Engineer: The target is a nuclear transport factor 2 family protein from Bacillales: MEYNGLKIICPDDCGNAPKKYFLKELSIAFAKNDLAFMVDNITEDFNWNIVGKKLIQGKDSFVETLKQMQNNKVKELHISNIITHGYDGSVNGTFILENKKIYAFCNVYKFISPRNNSKIKECTSYVIESL

The starting design is a 78-residue minibinder: QPPSQPLTPEERADAQRKLRSAEARVAKYPGPDAEKALKKLRKKVEEYERTGGMLDYIFALADFVMEMMKHEARLAAQ

Predicted starting complex, target first:
Amino acid sequence: MEYNGLKIICPDDCGNAPKKYFLKELSIAFAKNDLAFMVDNITEDFNWNIVGKKLIQGKDSFVETLKQMQNNKVKELHISNIITHGYDGSVNGTFILENKKIYAFCNVYKFISPRNNSKIKECTSYVIESL
Amino acid sequence: QPPSQPLTPEERADAQRKLRSAEARVAKYPGPDAEKALKKLRKKVEEYERTGGMLDYIFALADFVMEMMKHEARLAAQ
């Protein structure tokens, strides 16, 4: 699947439930650096913990970080798994940049409610440059 | 696969352009907080050029902007 020059590879079941579909769309929006989508779906006190690297606190800091990421366009997003249960969801996979660097990632999300369409209050990310 | 590769010429030029922009911003809105923020960014750009560590560099750019926004707001309140 291709989306505005972004190649997406996802298992057949990666959108077979409403919250899984949402996390698929969130992952695509993140790879596209779609600020409006990201902002609409996080809380004002959203925290992004990139383990071993940085704790980004609050919506404004998150938005500024995404703006700085715009210079590193993602060419391919490969989603391996999407898992959801209650307040929690996770996505793991790889992304490939235009400069051909490859990163393995795992994002763990905490929602404010177990209901569909709830906002995300926390994301914990593990990001490793692939060997 | 090898470890992180050096920056491409384009990546290096972009990093230097961003550093020059930061320097110009501090010159326009000077002060100890601004100089401290710039010093931290300069060190992170040097690290990025040496190692290719993209994430730390991105975070440093975001930190600089956030610190400068706070500094500039403080100046405007005077």
């Amino acid at each position: 699947m291709e989306y505005n020059g972004l190649k997406i590879i996802c298992p057949d079941d990666c959108g077979n439930a409403p919250k899984k579909y949402f996390l698929k769309e969130l992952s695509i929006a993140f790879a596209k650096n779609d600020l409006a989508f990201m902002v609409d779906n996080i809380t004002e006190d959203f925290n992004w913990n990139i383990v071993g690297k940085k704790l980004i606190q609050g919506k404004d800091s998150f938005v500024e970080t995404l703006k700085q990421m715009q210079n590193n366009k993602v060419k391919e997003l490969h989603i391996s798994n999407i898992i959801t249960h209650g307040y929690d969801g996770s996505v793991n996979g790889t992304f490939i940049l235009e400069n051909k660097k490859i990163y393995a990632f795992c994002n763990v999300y905490k929602f404010i409610s177990p209901r569909n369409n709830s906002k995300i209050k926390e994301c914990t990310s593990y990001v490793i440059e692939s060997l | 696969q090898p470890p992180s590769q050096p920056l491409t010429p384009e990546e290096r030029a972009d990093a230097q352009r961003k550093l020059r922009s930061a320097e110009a911003r501090v010159a326009k809105y000077p002060g100890p907080d601004a100089e401290k923020a710039l010093k931290k960014l300069r060190k992170k750009v040097e690290e990025y050029e040496r190692t290719g560590g993209m994430l730390d560099y991105i975070f440093a750019l975001a930190d600089f902007v956030m610190e400068m926004m706070k500094h500039e707001a403080r100046l405007a309140a005077q």

Where does it sit?

Analyst: Every structure and outcome here is computed, with none measured. The binder's third helix lies across target strands and a helix running through D60 to M69. Binder M54, L55, I58 and F59 supply a hydrophobic patch, while L61, A62, V65 and M66 follow the target helix. Binder D56 and D63 form salt bridges with target K53 and K54. Binder S4, E11 and the G52 backbone hydrogen-bond to target E129, N99 and K101, respectively.

Engineer: Round one makes the mutation A62S in helix 3. What happens?

Analyst: Predicted affinity falls sharply. The alanine rests against target E64 and T65, and with serine the model cannot place the binder reliably. A snug spot suited to a methyl group may leave a hydroxyl poorly satisfied. The starting design remains the parent.

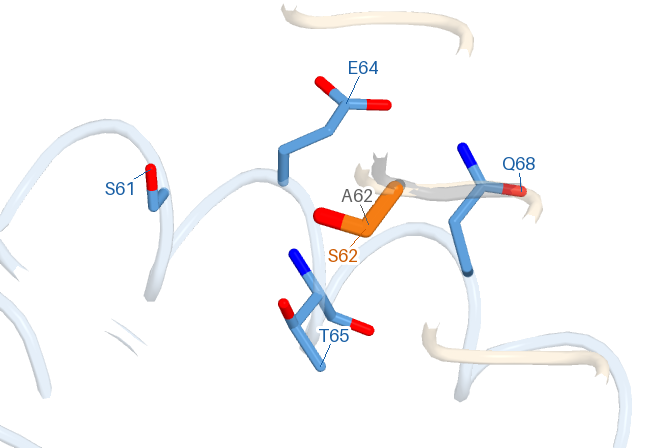
A62S overlaid on the earlier pose near target S61, E64, T65 and Q68, with the old side chain gray, the new one orange and target residues blue. Here and below, any dashes link polar atoms that lie close in one sampled model; some don't hold up in repeat predictions, and the text doesn't count them.

Engineer: What about M69R, further along that helix?

Analyst: It ranks far worse and is dropped. The binder's methionine has no lasting contact to lose, and the arginine variant has no dependable binding mode, so the contacts leave this unexplained.

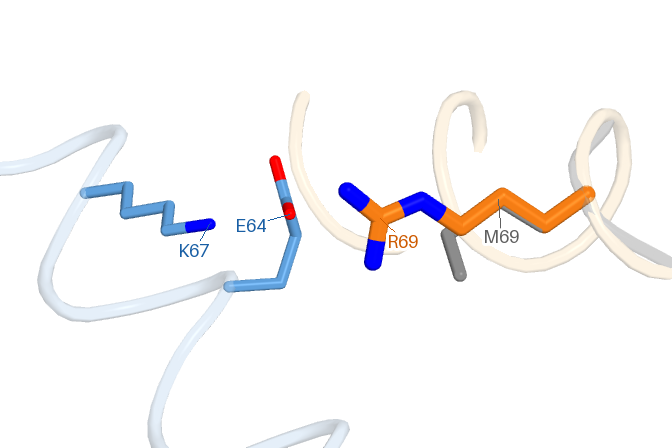
M69R overlaid on the earlier pose, with target E64 and K67.

Engineer: And G52E in the loop before helix 3, with V65K in the helix?

Analyst: The pair is much less likely to bind, by the model. Binder G52 offers its backbone to target K101 and V65 leans on target E64, but the variant's placement is uncertain. Losing glycine's flexibility or valine's compact surface could each be responsible. Neither mutation is kept.

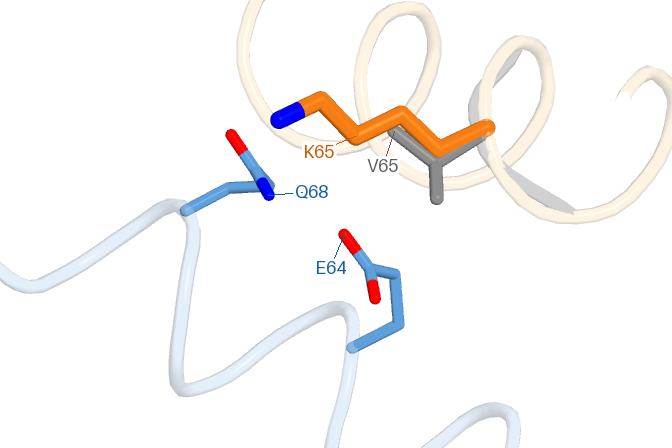
V65K beside target E64 and Q68.

Engineer: How does Q5K in the N-terminal loop do, together with D14E in helix 1?

Analyst: It ranks worse, so the parent stands. Binder Q5 only grazes target K101, and lysine grazes both K101 and E129. Position 14 just brushes target N71 before and after. Such faint contacts don't identify a cause.

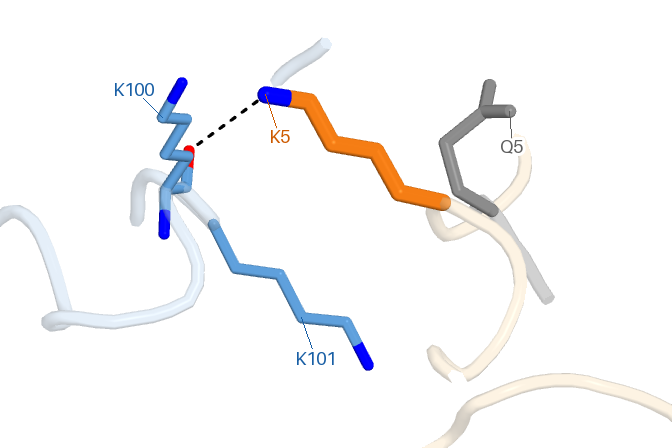
Q5K near target K100 and K101.

Engineer: Round five pairs P2M, near the N-terminus, with D63W in helix 3.

Analyst: The modelled interface deteriorates badly, and both are discarded. Binder P2 hardly reaches target L131, whereas D63 pairs with target K54. No trustworthy complex emerges. Trading a salt bridge for a bulky neutral ring is a plausible cause, though P2M may contribute.

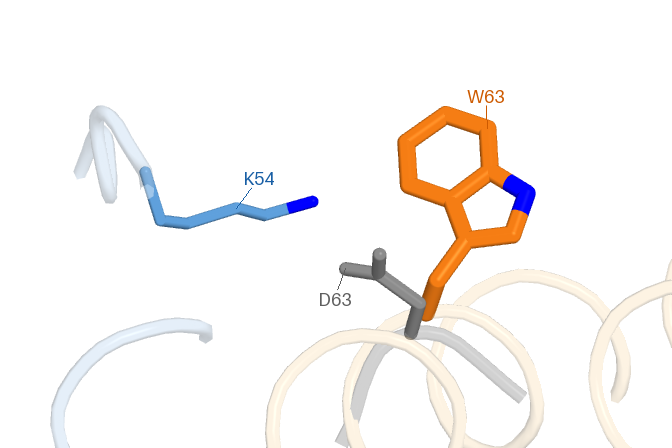
D63W overlaid on the earlier pose, with target K54.

Engineer: What do D56I and F59I do, both in helix 3?

Analyst: Together they are expected to reduce affinity greatly, and are not kept. Binder D56 pairs with target K53, and F59 nestles among target I50, K54, I56 and T65. Isoleucine offers neither the charge nor the broad ring, which may be why the model finds no settled arrangement. The two effects can't be separated.

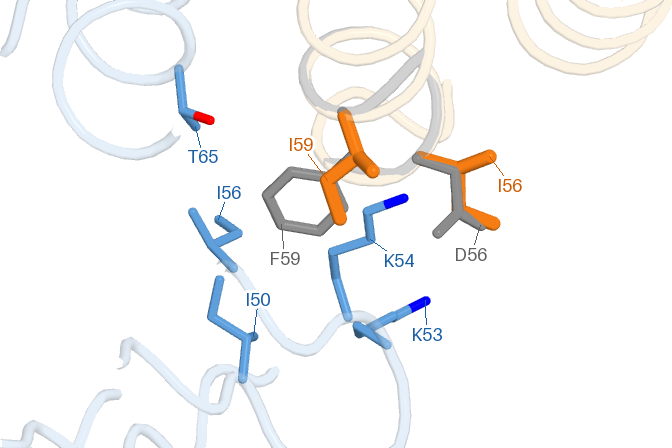
F59I and D56I overlaid on the earlier pose, with target I50, K53, K54, I56 and T65.

Engineer: Next is G53E in the loop before helix 3, with K70A in the helix.

Analyst: Predicted affinity rises, and this becomes the parent. Binder G53 has no regular partner, while glutamate just reaches target K53. Position 70 stays off the target either way. Adding an acid and removing a lysine may suit the target's lysine-rich strand, but neither mutation can take sole credit.

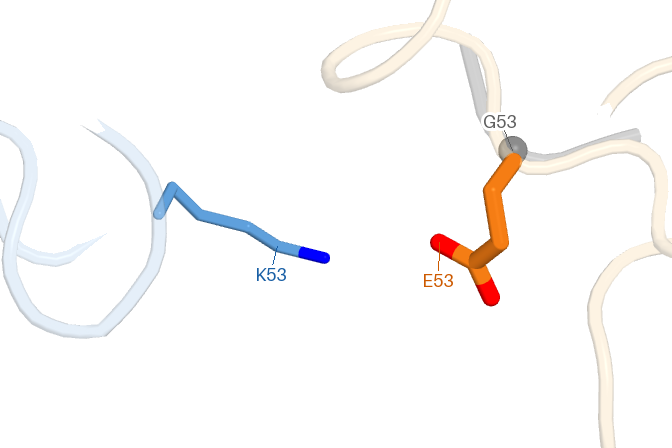
G53E near target K53.

Engineer: What about K40R in helix 2, combined with M69R?

Analyst: This ranks better, and both are carried forward. Binder position 40 stays clear of the target. Unlike the methionine, R69 makes a salt bridge with target E64, although it also approaches the like charge of target K67. Binder P2 and S4 lose their contacts with target L131 and E129. The bridge may help, but M69R alone fares poorly in round two, so its effect seems to depend on K40R or the changed parent.

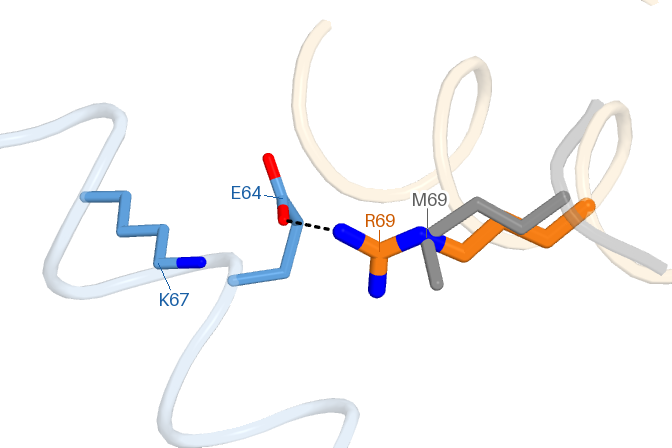
M69R with target E64 and K67.

Engineer: Round nine is L55M, at the start of helix 3.

Analyst: Predicted affinity drops steeply, and the leucine stays. In this parent it only skims target M69 and V127, yet with methionine the binder's position becomes uncertain. Leucine's branched shape may matter, though these light contacts don't explain so large a change.

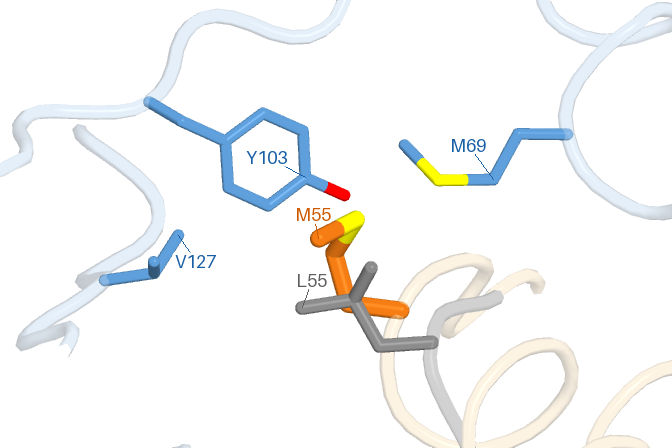
L55M among target M69, Y103 and V127.

Engineer: And L55E with M66L, in the same helix?

Analyst: They rank far worse and are set aside, with no reliable complex predicted. Glutamate puts a charge where leucine skims the target's nonpolar M69 and V127. Leucine at 66 may fit target D60, S61 and E64 less well than flexible methionine. Either could be the cause.

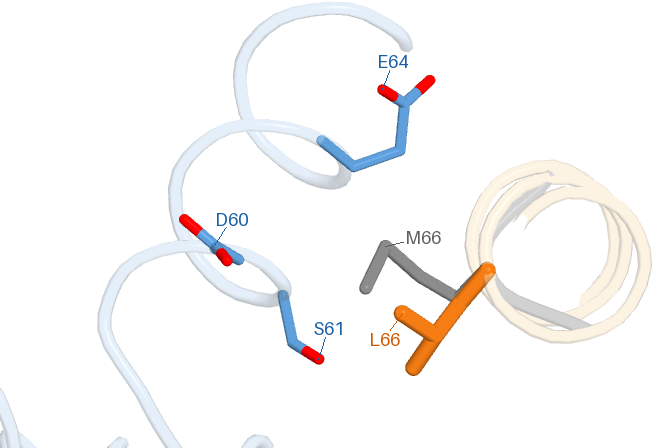
M66L overlaid on the earlier pose, with target D60, S61 and E64.

Engineer: What does D14E do alone, in helix 1?

Analyst: It is expected to enhance affinity, and joins the parent. The aspartate has no stable contact here, while glutamate hydrogen-bonds to target N71, presumably through its extra reach. Binder S4 also regains its bond to target E129. That casts suspicion on Q5K in round four, although the parent differs.

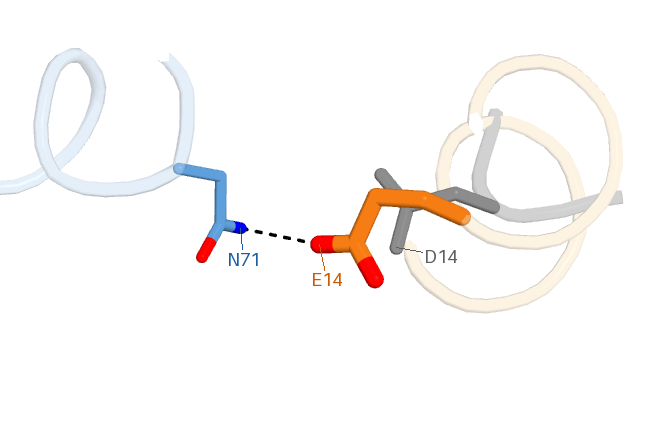
D14E with target N71.

Engineer: How about M66E in helix 3?

Analyst: The modelled interface deteriorates, so methionine is retained. It spans target D60, S61 and E64, whereas glutamate touches only S61, adding a hydrogen bond there. Binder A62 also loses contact with target T65. One new bond probably cannot repay lost packing and an acid placed near two target acids.

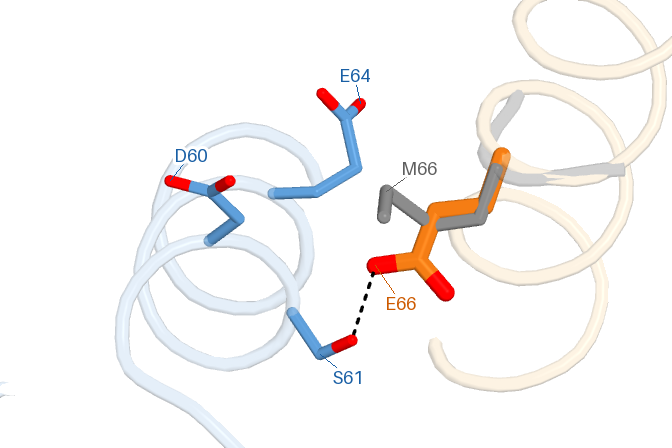
M66E with target D60, S61 and E64.

Engineer: Round thirteen makes A62F, in the middle of that helix.

Analyst: This is far less likely to bind, by the model, and is dropped. In place of alanine's contacts with target E64 and T65, the ring touches target K54, I56, S61 and E64. Binder F59 gains target K53 but loses I56 and T65, and binder M66 loses target D60, which now pairs with binder R69. The ring appears to win its contacts by displacing its neighbours.

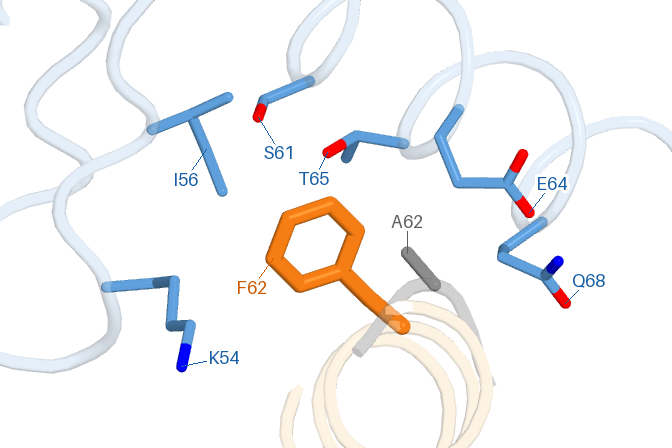
A62F among target K54, I56, S61, E64, T65 and Q68.

Engineer: What about E14G in helix 1 with R69H in helix 3?

Analyst: Predicted affinity falls, and the parent is unchanged. Glycine gives up the hydrogen bond to target N71, and the shorter, mostly neutral histidine gives up the bridge to target E64. Binder E53 moves away from target E129 and pairs with target K53, apparently without compensating. Either loss could matter, as could glycine's tendency to loosen helices.

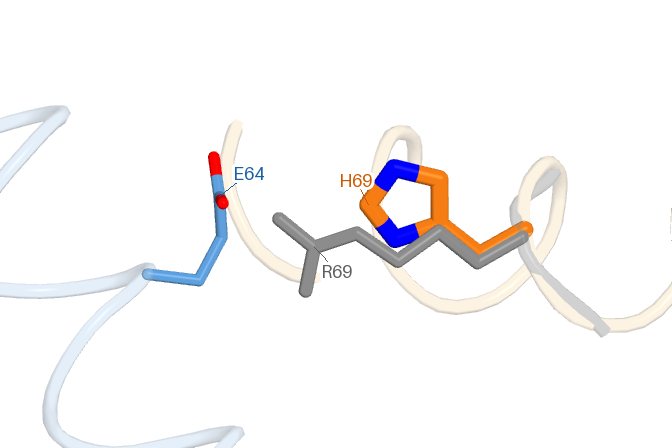
R69H near target E64.

Engineer: And Q5R, in the N-terminal loop?

Analyst: The modelled interface improves, making this the new parent. Where glutamine grazes target K101, arginine lies against it and hydrogen-bonds to the backbone of target N99. Binder L55 gains packing with target K53 and Y103, and binder F59 with target K53. Since lysine makes no such bond in round four, arginine's reach and hydrogen-bond donors may matter more than charge alone.

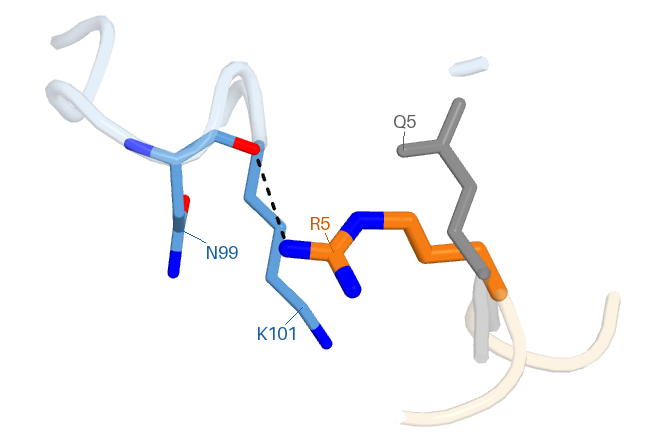
Q5R with target N99 and K101.

Engineer: What does A62L do in helix 3?

Analyst: It ranks much worse and is not kept. Leucine touches target E64 and T65, as alanine does, and binder R69 gains a bridge to target D60. However, binder L55 loses target K53 and Y103, and binder F59 loses target I56. The added bulk probably shifts the helix out of its fit.

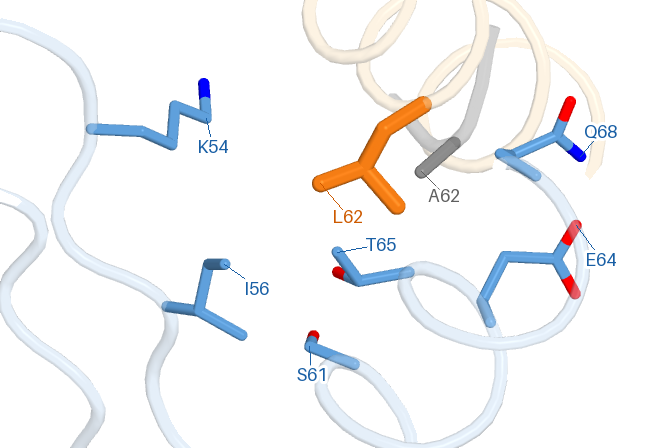
A62L among target K54, I56, S61, E64, T65 and Q68.

Engineer: Which design comes out best overall?

Analyst: The parent from round fifteen, which ranks far better than the start and has a confidently predicted interface. It carries Q5R, D14E, K40R, G53E, M69R and K70A: QPPSRPLTPEERAEAQRKLRSAEARVAKYPGPDAEKALKRLRKKVEEYERTGEMLDYIFALADFVMEMRAHEARLAAQ

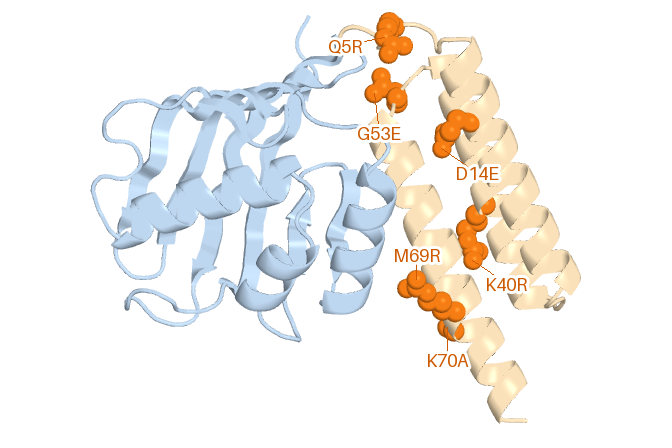
The final complex, with the target pale blue, the binder pale orange and side chains that differ from the start as orange spheres.

Engineer: So what does this target want from a binder?

Analyst: The predictions favor keeping the hydrophobic face of helix 3. Binder M54 and L55 cover the area around target Y103, I58 meets target Q68 and M69, and aromatic F59 fills the patch around target I50 and I56. Binder L61, V65 and M66 line the target helix. Position 62 needs alanine's small nonpolar side chain, since serine, leucine and phenylalanine all rank far worse.

Around that core, the model favors an acid at binder 63 for target K54, the G52 backbone for target K101, and arginine at 5 for the target's N99 backbone. Glutamate at 14 helps in the later parent, although its bond to target N71 is absent from the final model. Glutamate at 53 and arginine at 69, the latter facing target E64, gain only in combinations.

Avoid bulk at 62, an acid at 66 and replacing L55, even with methionine. Be wary of changing G52, D56, F59, D63 or V65, though the evidence there comes from paired mutations. The predicted gains come from the edges of the interface, with its core side chains left intact.